# Design review: a minibinder against ribosomal protein uL29

## The starting design and how it sat

The starting design was a 74-residue minibinder with three helices, directed at the large ribosomal subunit protein uL29 from Candidatus Roizmanbacteria.

Target sequence: MRKIINEIKKKSITELENETVNLRNELAKLKLESAVNQVKDTNIIMKKRKELAVVLTILGQKKEIEKINNLNETS

Starting binder sequence: DDEEVFEEPSVRPFRRPIRRFRRAVRKIRRSLRRVLARGGDPAALRALRRRLDRVKEAFEDALAEAADRADEAQ

This is the structural model for those sequences.
């Protein structure tokens, strides 16, 4: 997880927003495939959930900091 | 909305760090708006910047710990 966190920190807000869309779509697809086959592949689904959680966490941090920086710059 | 992602046990360790960070930043934003409305006192702005830096540092520490716990949940 720490290696993934370091890579995600380098990405822009726009890149991270796109990644959340991709990860959510992948999770929806995996969940559907698991339900159809009645085989629970918890390893890959759990890995994708961890990635999405990290991306959302860092995206949230970047957005909050951007709001503060924008206030300082325009004032 | 995003809180539902953190309901799963494998990623629950991230829930508290991000909630705490968002709460602390909201307080800082409110204080910043008040300081700016009163003319943007430089000392007050510097104090808010230092407070934000501390909040960011605490978040980074908590994020690293949460990542370690999430890896152990495998």
């Amino acid at each position: 997880m720490r290696k993934i966190i370091n890579e995600i920190k380098k990405k822009s807000i726009t890149e991270l927003e796109n990644e959340t869309v991709n990860l959510r779509n992948e999770l929806a697809k995996l969940k559907l495939e698991s339900a159809v086959n009645q085989v629970k592949d918890t390893n890959i689904i759990m890995k994708k959930r961890k990635e999405l959680a990290v991306v959302l966490t860092i995206l949230g941090q970047k957005k909050e900091i951007e709001k503060i920086n924008n206030l300082n710059e325009t004032s | 909305d995003d809180e539902e992602v953190f309901e799963e046990p494998s990623v629950r360790p991230f829930r508290r760090p991000i909630r705490r960070f968002r709460r602390a930043v909201r307080k800082i934003r409110r204080s910043l708006r008040r300081v700016l409305a009163r003319g943007g006192d430089p000392a007050a702005l510097r104090a808010l910047r230092r407070r934000l830096d501390r909040v960011k540092e605490a978040f980074e520490d908590a994020l690293a710990e949460a990542a370690d716990r999430a890896d152990e949940a495998q």

All structures and binding effects described here were computed, and would need confirming by experiment.

The binder lay along a helical stretch of the target. Near its N terminus, D2 and E8 formed salt bridges with target R24 and R49, while binder V5, F6, V11 and F14 gathered around target A53. Helix 2 followed the target from T57 to S75, presenting the binder's I18, F21, V25, R29, L32 and L36. Helix 3 ran back the other way, from binder L52 against target I68 to binder A67 and D71 against target M1.

Each new design was made from the best one so far, the running best, and compared with it.

## The binder's C terminus and the central aromatics

Relative to the running best, Q74N did not appreciably alter the predicted association with the target. The binder's terminal glutamine had only grazed target M46 and K50, and the shorter asparagine made no lasting contact. The salt bridge from binder D68 to target R2 also disappeared, apparently at little cost. The starting design stayed in place.

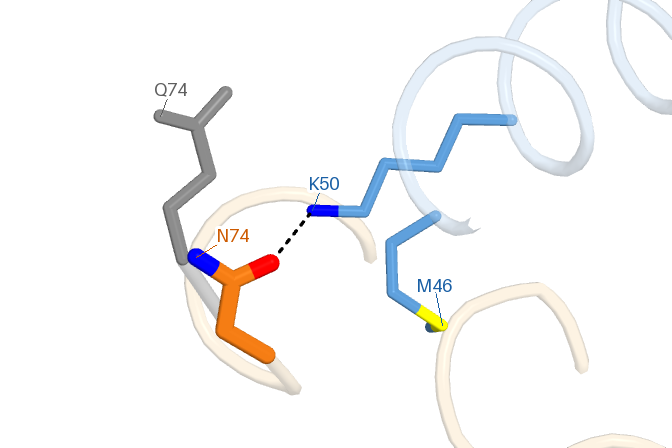
Q74N beside target M46 and K50, with the old side chain in gray, the new one in orange and target residues in blue. The close-ups each come from a single predicted structure, whose polar contacts are dashed; the discussion ignores those that don't recur across predictions.

By the model's reckoning, the F21R variant was a weaker binder than the running best. In helix 2, F21 had rested against target Q61, E64 and I65; with arginine, the complex could not be placed reliably. Although arginine might in principle pair with the nearby glutamate, the site probably suited a nonpolar ring lying across the carbon portions of those side chains.

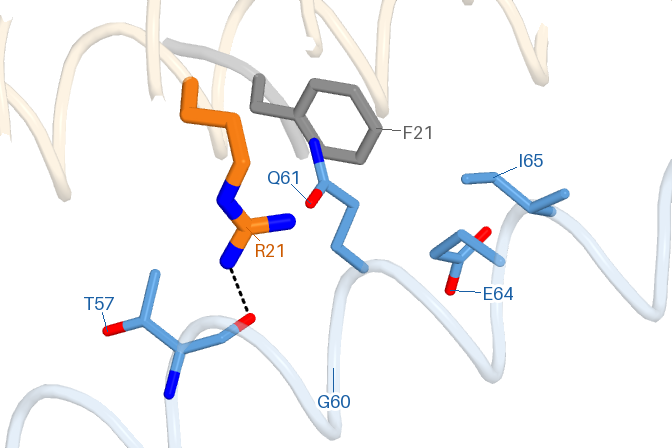
F21R with target T57, G60, Q61, E64 and I65.

F14D was likely a setback for predicted binding. From the loop before helix 2, F14 had covered target A53 and V54, and the aspartate variant had no dependable binding geometry. A short, charged side chain would cover little of this hydrophobic patch and be costly to remove from water, which may explain the result.

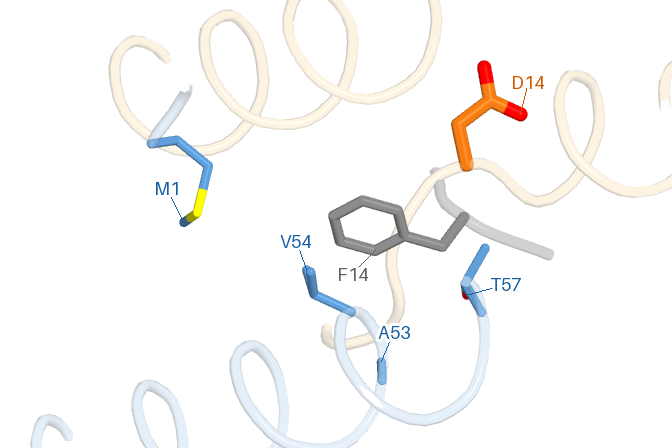
F14D with target M1, A53, V54 and T57.

Scoring F21Y suggested poorer binding to the target. Tyrosine kept the ring that had met target Q61, E64 and I65 and added only a hydroxyl, yet the model no longer settled on a pose. Taken with F21R, this hinted that the site had little tolerance for extra length or polarity.

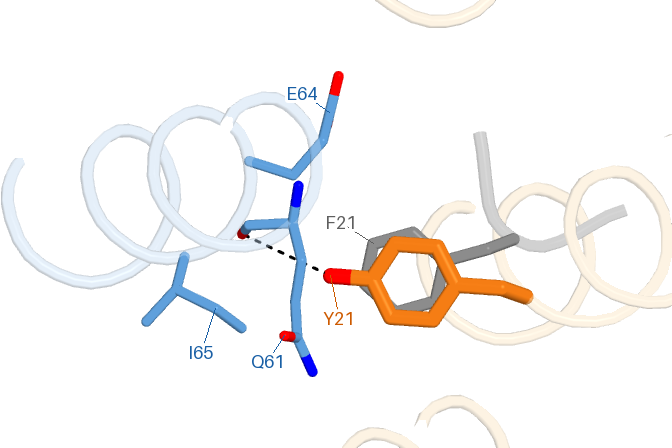
F21Y with target Q61, E64 and I65.

## Along the target's helical face

V25N/L63G in the binder, when compared with the running best, produced looser predicted binding. Binder V25 in helix 2 had touched target E64 and I68, and binder L63 in helix 3 had met target I5 and I58. The variant's placement was uncertain. Both mutations removed hydrophobic surface, and glycine also tends to destabilize helices, but their effects could not be separated.

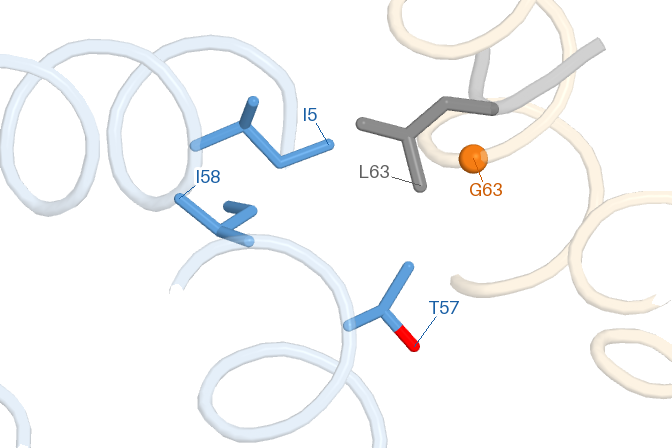
The L63G mutation with target I5, T57 and I58.

Relative to the running best, V5I/A70I left the modelled association about the same. In helix 1, valine had contacted target L52, A53 and L56, whereas isoleucine reached only L52. In helix 3, binder position 70 exchanged a backbone hydrogen bond to target K50 for packing against it. Binder R29 also lost its packing against target K67. The added bulk brought no net gain, and neither mutation was kept.

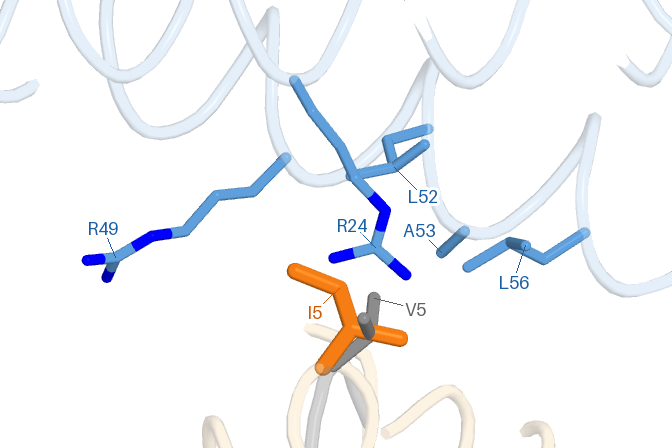
The V5I mutation with target R24, R49, L52, A53 and L56.

The model judged the R29D variant a weaker binder than the running best. R29, in helix 2, had formed a salt bridge with target E64 and leaned on target K67 and I68, despite sharing the lysine's charge. No reliable complex emerged with aspartate. Losing the arginine's reach and placing an acid near target E64 plausibly outweighed any relief of repulsion from the lysine.

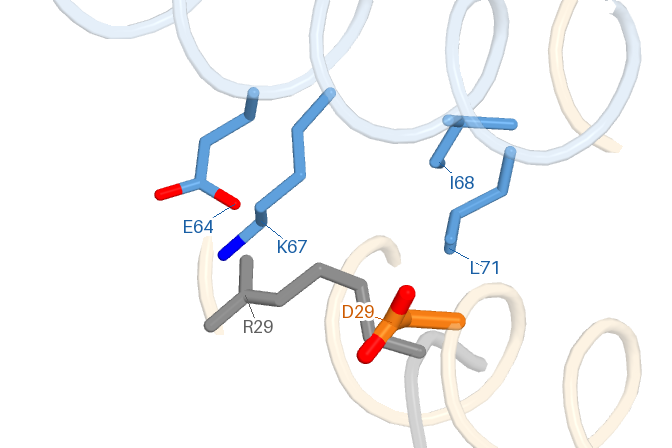
R29D with target E64, K67, I68 and L71.

L63F was likely a step backward in computed binding. The leucine had fitted against target I5 and I58, while the phenylalanine variant could not be positioned with confidence. Since both residues are hydrophobic, size or shape probably mattered here, with a rigid ring harder to accommodate than a branched chain.

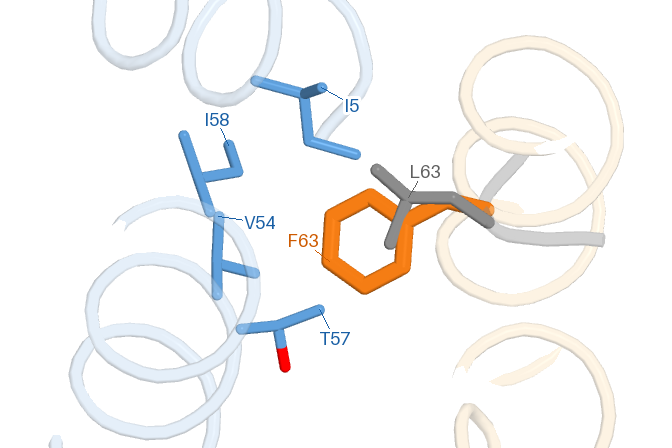
L63F with target I5, V54, T57 and I58.

## The chain ends and their neighbors

Scoring D1S suggested far better binding to the target, and this design became the running best. Neither aspartate nor serine at the binder's first position made a steady target contact, but the pose shifted. Binder D2 left target R24 and came to rest against target K63 and K67, close to the like-charged E64. Binder V5 moved off target L52 and A53. Removing a terminal negative charge may have favored this arrangement, though contacts at the mutated position did not explain the gain.

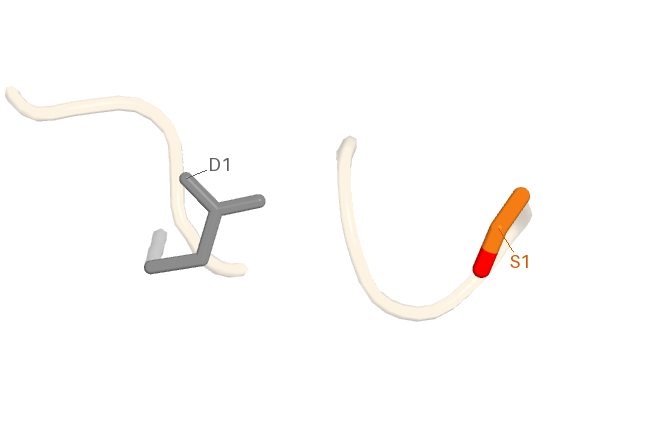
D1S, with the old binder laid onto the new pose and no target residue close enough to be drawn.

L32Y, when compared with the running best that now carried D1S, produced roughly equivalent predicted binding. This helix 2 leucine had touched target L71; tyrosine also reached target I68 and N72, hydrogen bonding to the latter. Binder R33 and L36 gained contact with target L71, but binder V25 lost target I68, and binder A67 lost its backbone hydrogen bond to target K50. Gains and losses may have cancelled, and leucine was retained.

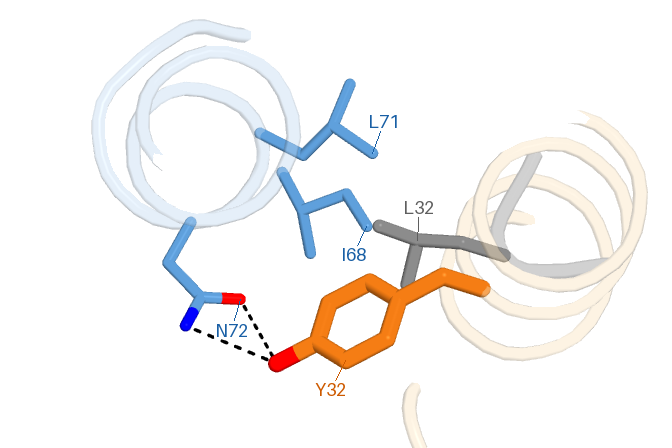
L32Y with target I68, L71 and N72.

Relative to the running best, E60K greatly weakened the predicted association. In the shifted pose, E60 of helix 3 had formed salt bridges with target R2 and K9, a backbone hydrogen bond to that arginine and a hydrogen bond to target Q61, while lying against target I5 and Q61. The lysine variant yielded no trustworthy pose. Reversing the charge beside these basic residues most likely turned attraction into repulsion.

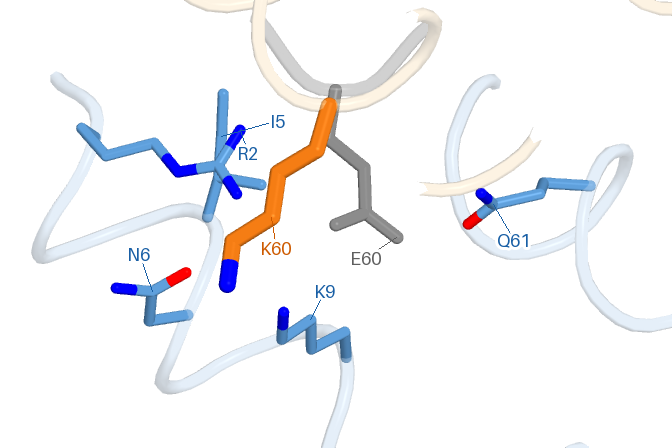
E60K, with the variant laid onto the earlier design's pose, beside target R2, I5, N6, K9 and Q61.

By the model's reckoning, the A67W variant bound more weakly than the running best. In helix 3, alanine had touched target M1 and made a backbone hydrogen bond to target K50. Tryptophan spread across target M1, K50 and V54, but that bond was gone. Binder E60 also lost its backbone hydrogen bond to target R2, and binder L63 parted from target I5. The large ring seemed to gain its contacts at its neighbors' expense.

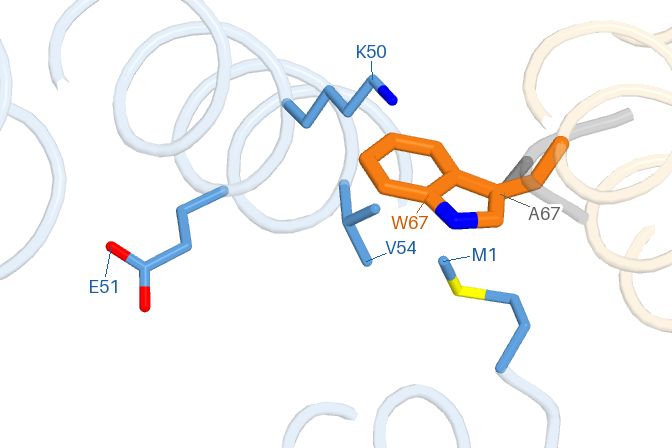
A67W with target M1, K50, E51 and V54.

D2Q was likely a wash for predicted binding and was not carried forward. Glutamine at this N-terminal position still lay against target K63 and K67. It gave up the aspartate's salt bridge with target K67 but also escaped the like charge of target E64, perhaps an even trade. A salt bridge between binder E57 and target R2 was lost as well.

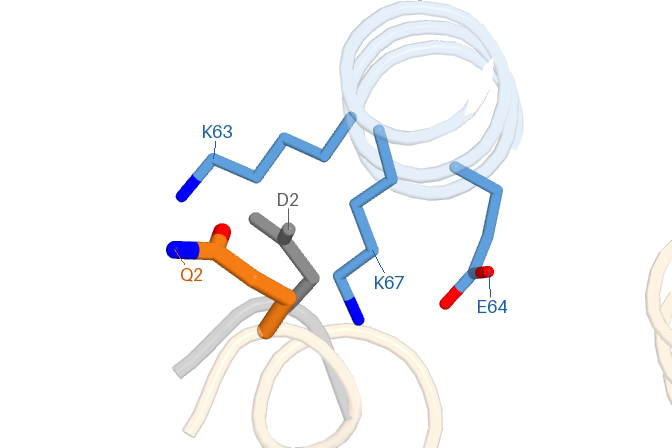
D2Q with target K63, E64 and K67.

## Helix 3 and the loop after helix 1

Scoring V11T/E60D suggested much poorer binding to the target. Binder V11 had rested on target L56 from the loop, and binder E60 had engaged target R2, I5, K9 and Q61. The model found no convincing arrangement for the variant. Threonine added polarity at a hydrophobic contact, while aspartate kept the charge but shortened its reach. Either or both could have been responsible.

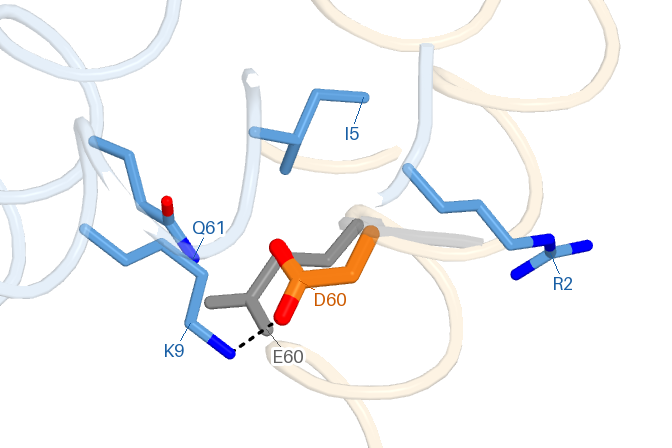
The E60D mutation with target R2, I5, K9 and Q61.

A64L/A67M in helix 3, when compared with the running best, produced looser modelled binding. Both alanines had touched target M1, with binder A64 also meeting target R2. The larger residues kept those contacts and both reached target I5, but binder position 67 lost its backbone hydrogen bond to target K50. Elsewhere, binder V5 and E60 gained packing against target L59 and K9, respectively, while binder D2 withdrew from the area of target K63, E64 and K67. As with A67W, added bulk may have disturbed the wider fit, though neither mutation was tested alone.

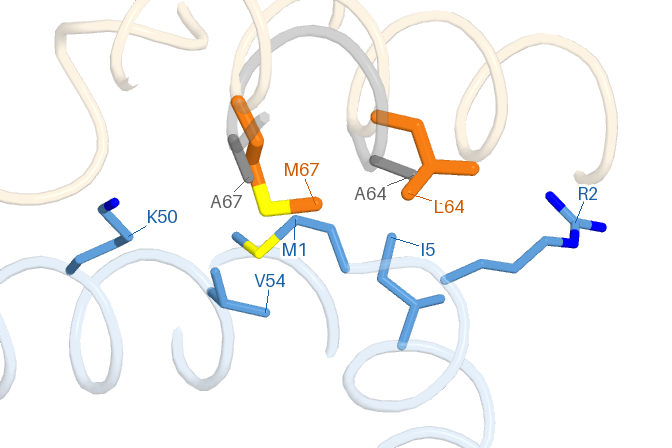
A64L/A67M with target M1, R2, I5, K50 and V54.

Relative to the running best, V11I sharply weakened the computed association. Valine had sat against target L56, whereas isoleucine only brushed target A53 and T57. Binder D2, V5 and S10 also lost their packing against target K67, G60 and A53, respectively. A single extra carbon appeared enough to unsettle the binder's N-terminal segment, suggesting a close steric fit in this loop.

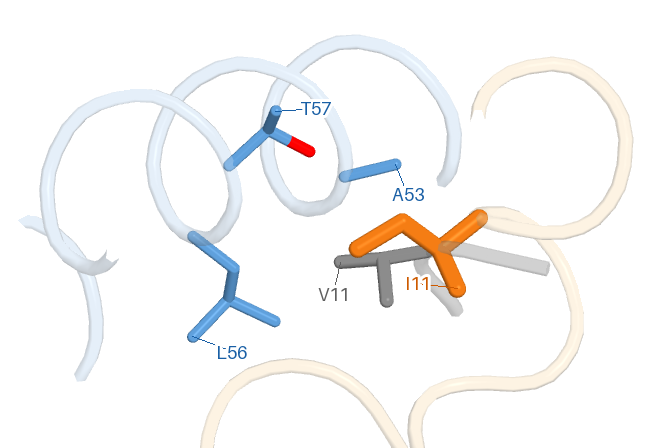
V11I with target A53, L56 and T57.

By the model's reckoning, the K56Q variant was a stronger binder than the running best, and the mutation was carried forward with D1S. The helix 3 lysine had lain against target I65. Glutamine preserved that contact and added a hydrogen bond to target Q61, while binder E60 gained packing against target K9. A neutral amide probably suited this site because it found a polar partner without sacrificing the nonpolar contact.

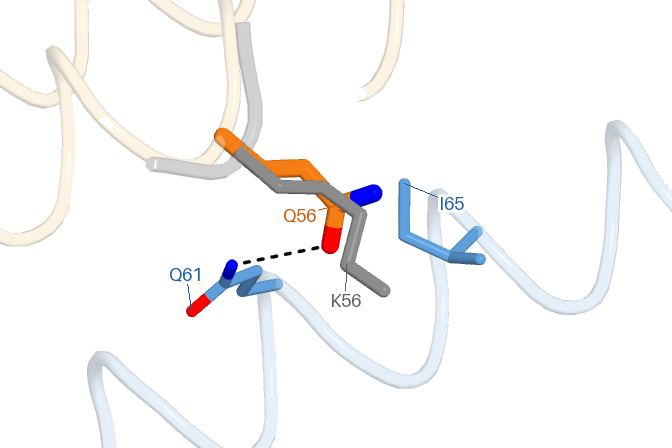
K56Q with target Q61 and I65.

L52F was likely a major setback for predicted binding. One turn from the new glutamine, binder L52 had nestled against target I65 and I68. With phenylalanine, the binding mode was unresolved. The result echoed L63F: an aromatic ring may have been too bulky or rigid where leucine fitted against the target's isoleucines.

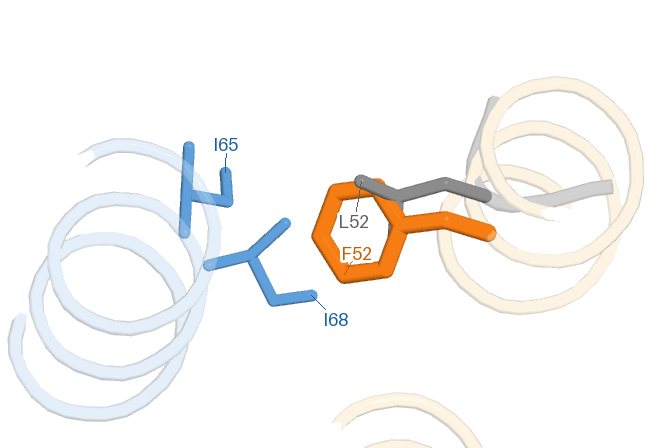
L52F with target I65 and I68.

Scoring S10E/A73L suggested better binding to the target, and both mutations were kept. In the loop, serine had touched target L52 and A53. Glutamate retained these contacts, reached target L56 and formed a salt bridge with target R24. Binder position 73, at the end of helix 3, had no stable target contact before or after. Binder D2 lost both its salt bridge with target K67 and its proximity to target E64. The glutamate offered the more visible explanation, but it was not tested alone, so a contribution from A73L remained possible.

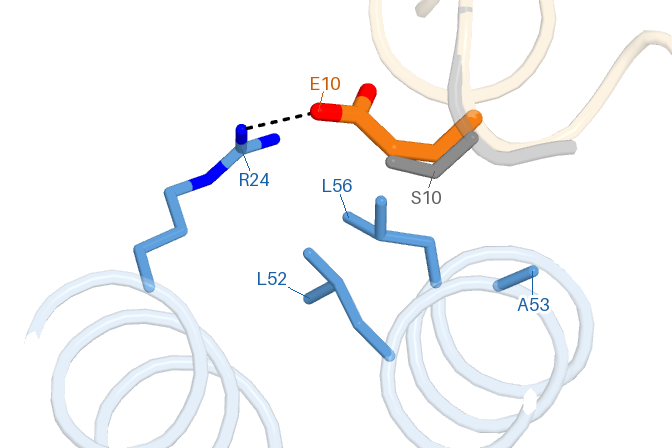
The S10E mutation with target R24, L52, A53 and L56.

## The resulting interface

The best design overall was D1S/S10E/K56Q/A73L. It was predicted to bind far better than the starting design, and its interface was modelled with confidence.

Final binder sequence: SDEEVFEEPEVRPFRRPIRRFRRAVRKIRRSLRRVLARGGDPAALRALRRRLDRVQEAFEDALAEAADRADELQ

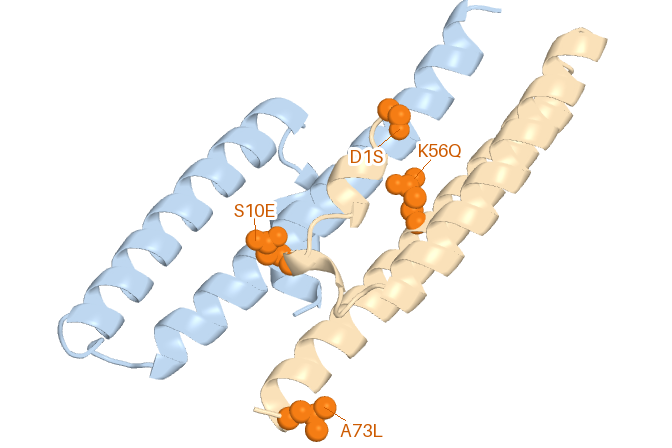
The whole final complex, with the target in pale blue, the binder in pale orange and the side chains that differ from the start as orange spheres.

## What the target wants from a binder

Along the target's helical face, the predictions favored closely fitted nonpolar side chains: binder F14 over target A53 and V54, binder F21 against target Q61 and E64, and binder V11 on target L56. Leucine was preferred to phenylalanine at binder position 52, against target I65 and I68, and at position 63, against target I5 and I58. Arginine was preferred to aspartate at binder position 29, although it had no steady contact in the final complex. Binder positions 14, 21, 29 and 63 were varied only before the pose shifted.

Around that core, the predictions favored glutamate at binder position 60, facing target R2 and K9, and glutamine at binder position 56, hydrogen bonded to target Q61. Glutamate at binder position 10, facing target R24, was supported only together with A73L. Serine was strongly preferred to aspartate at binder position 1, apparently for indirect reasons.

The predictions argued against charged or more polar replacements for the central phenylalanines, a positive charge at binder position 60, isoleucine at position 11, and bulky residues in the alanine patch at positions 64 and 67. Overall, they favored preserving the existing hydrophobic fit and matching the polar target residues beside it.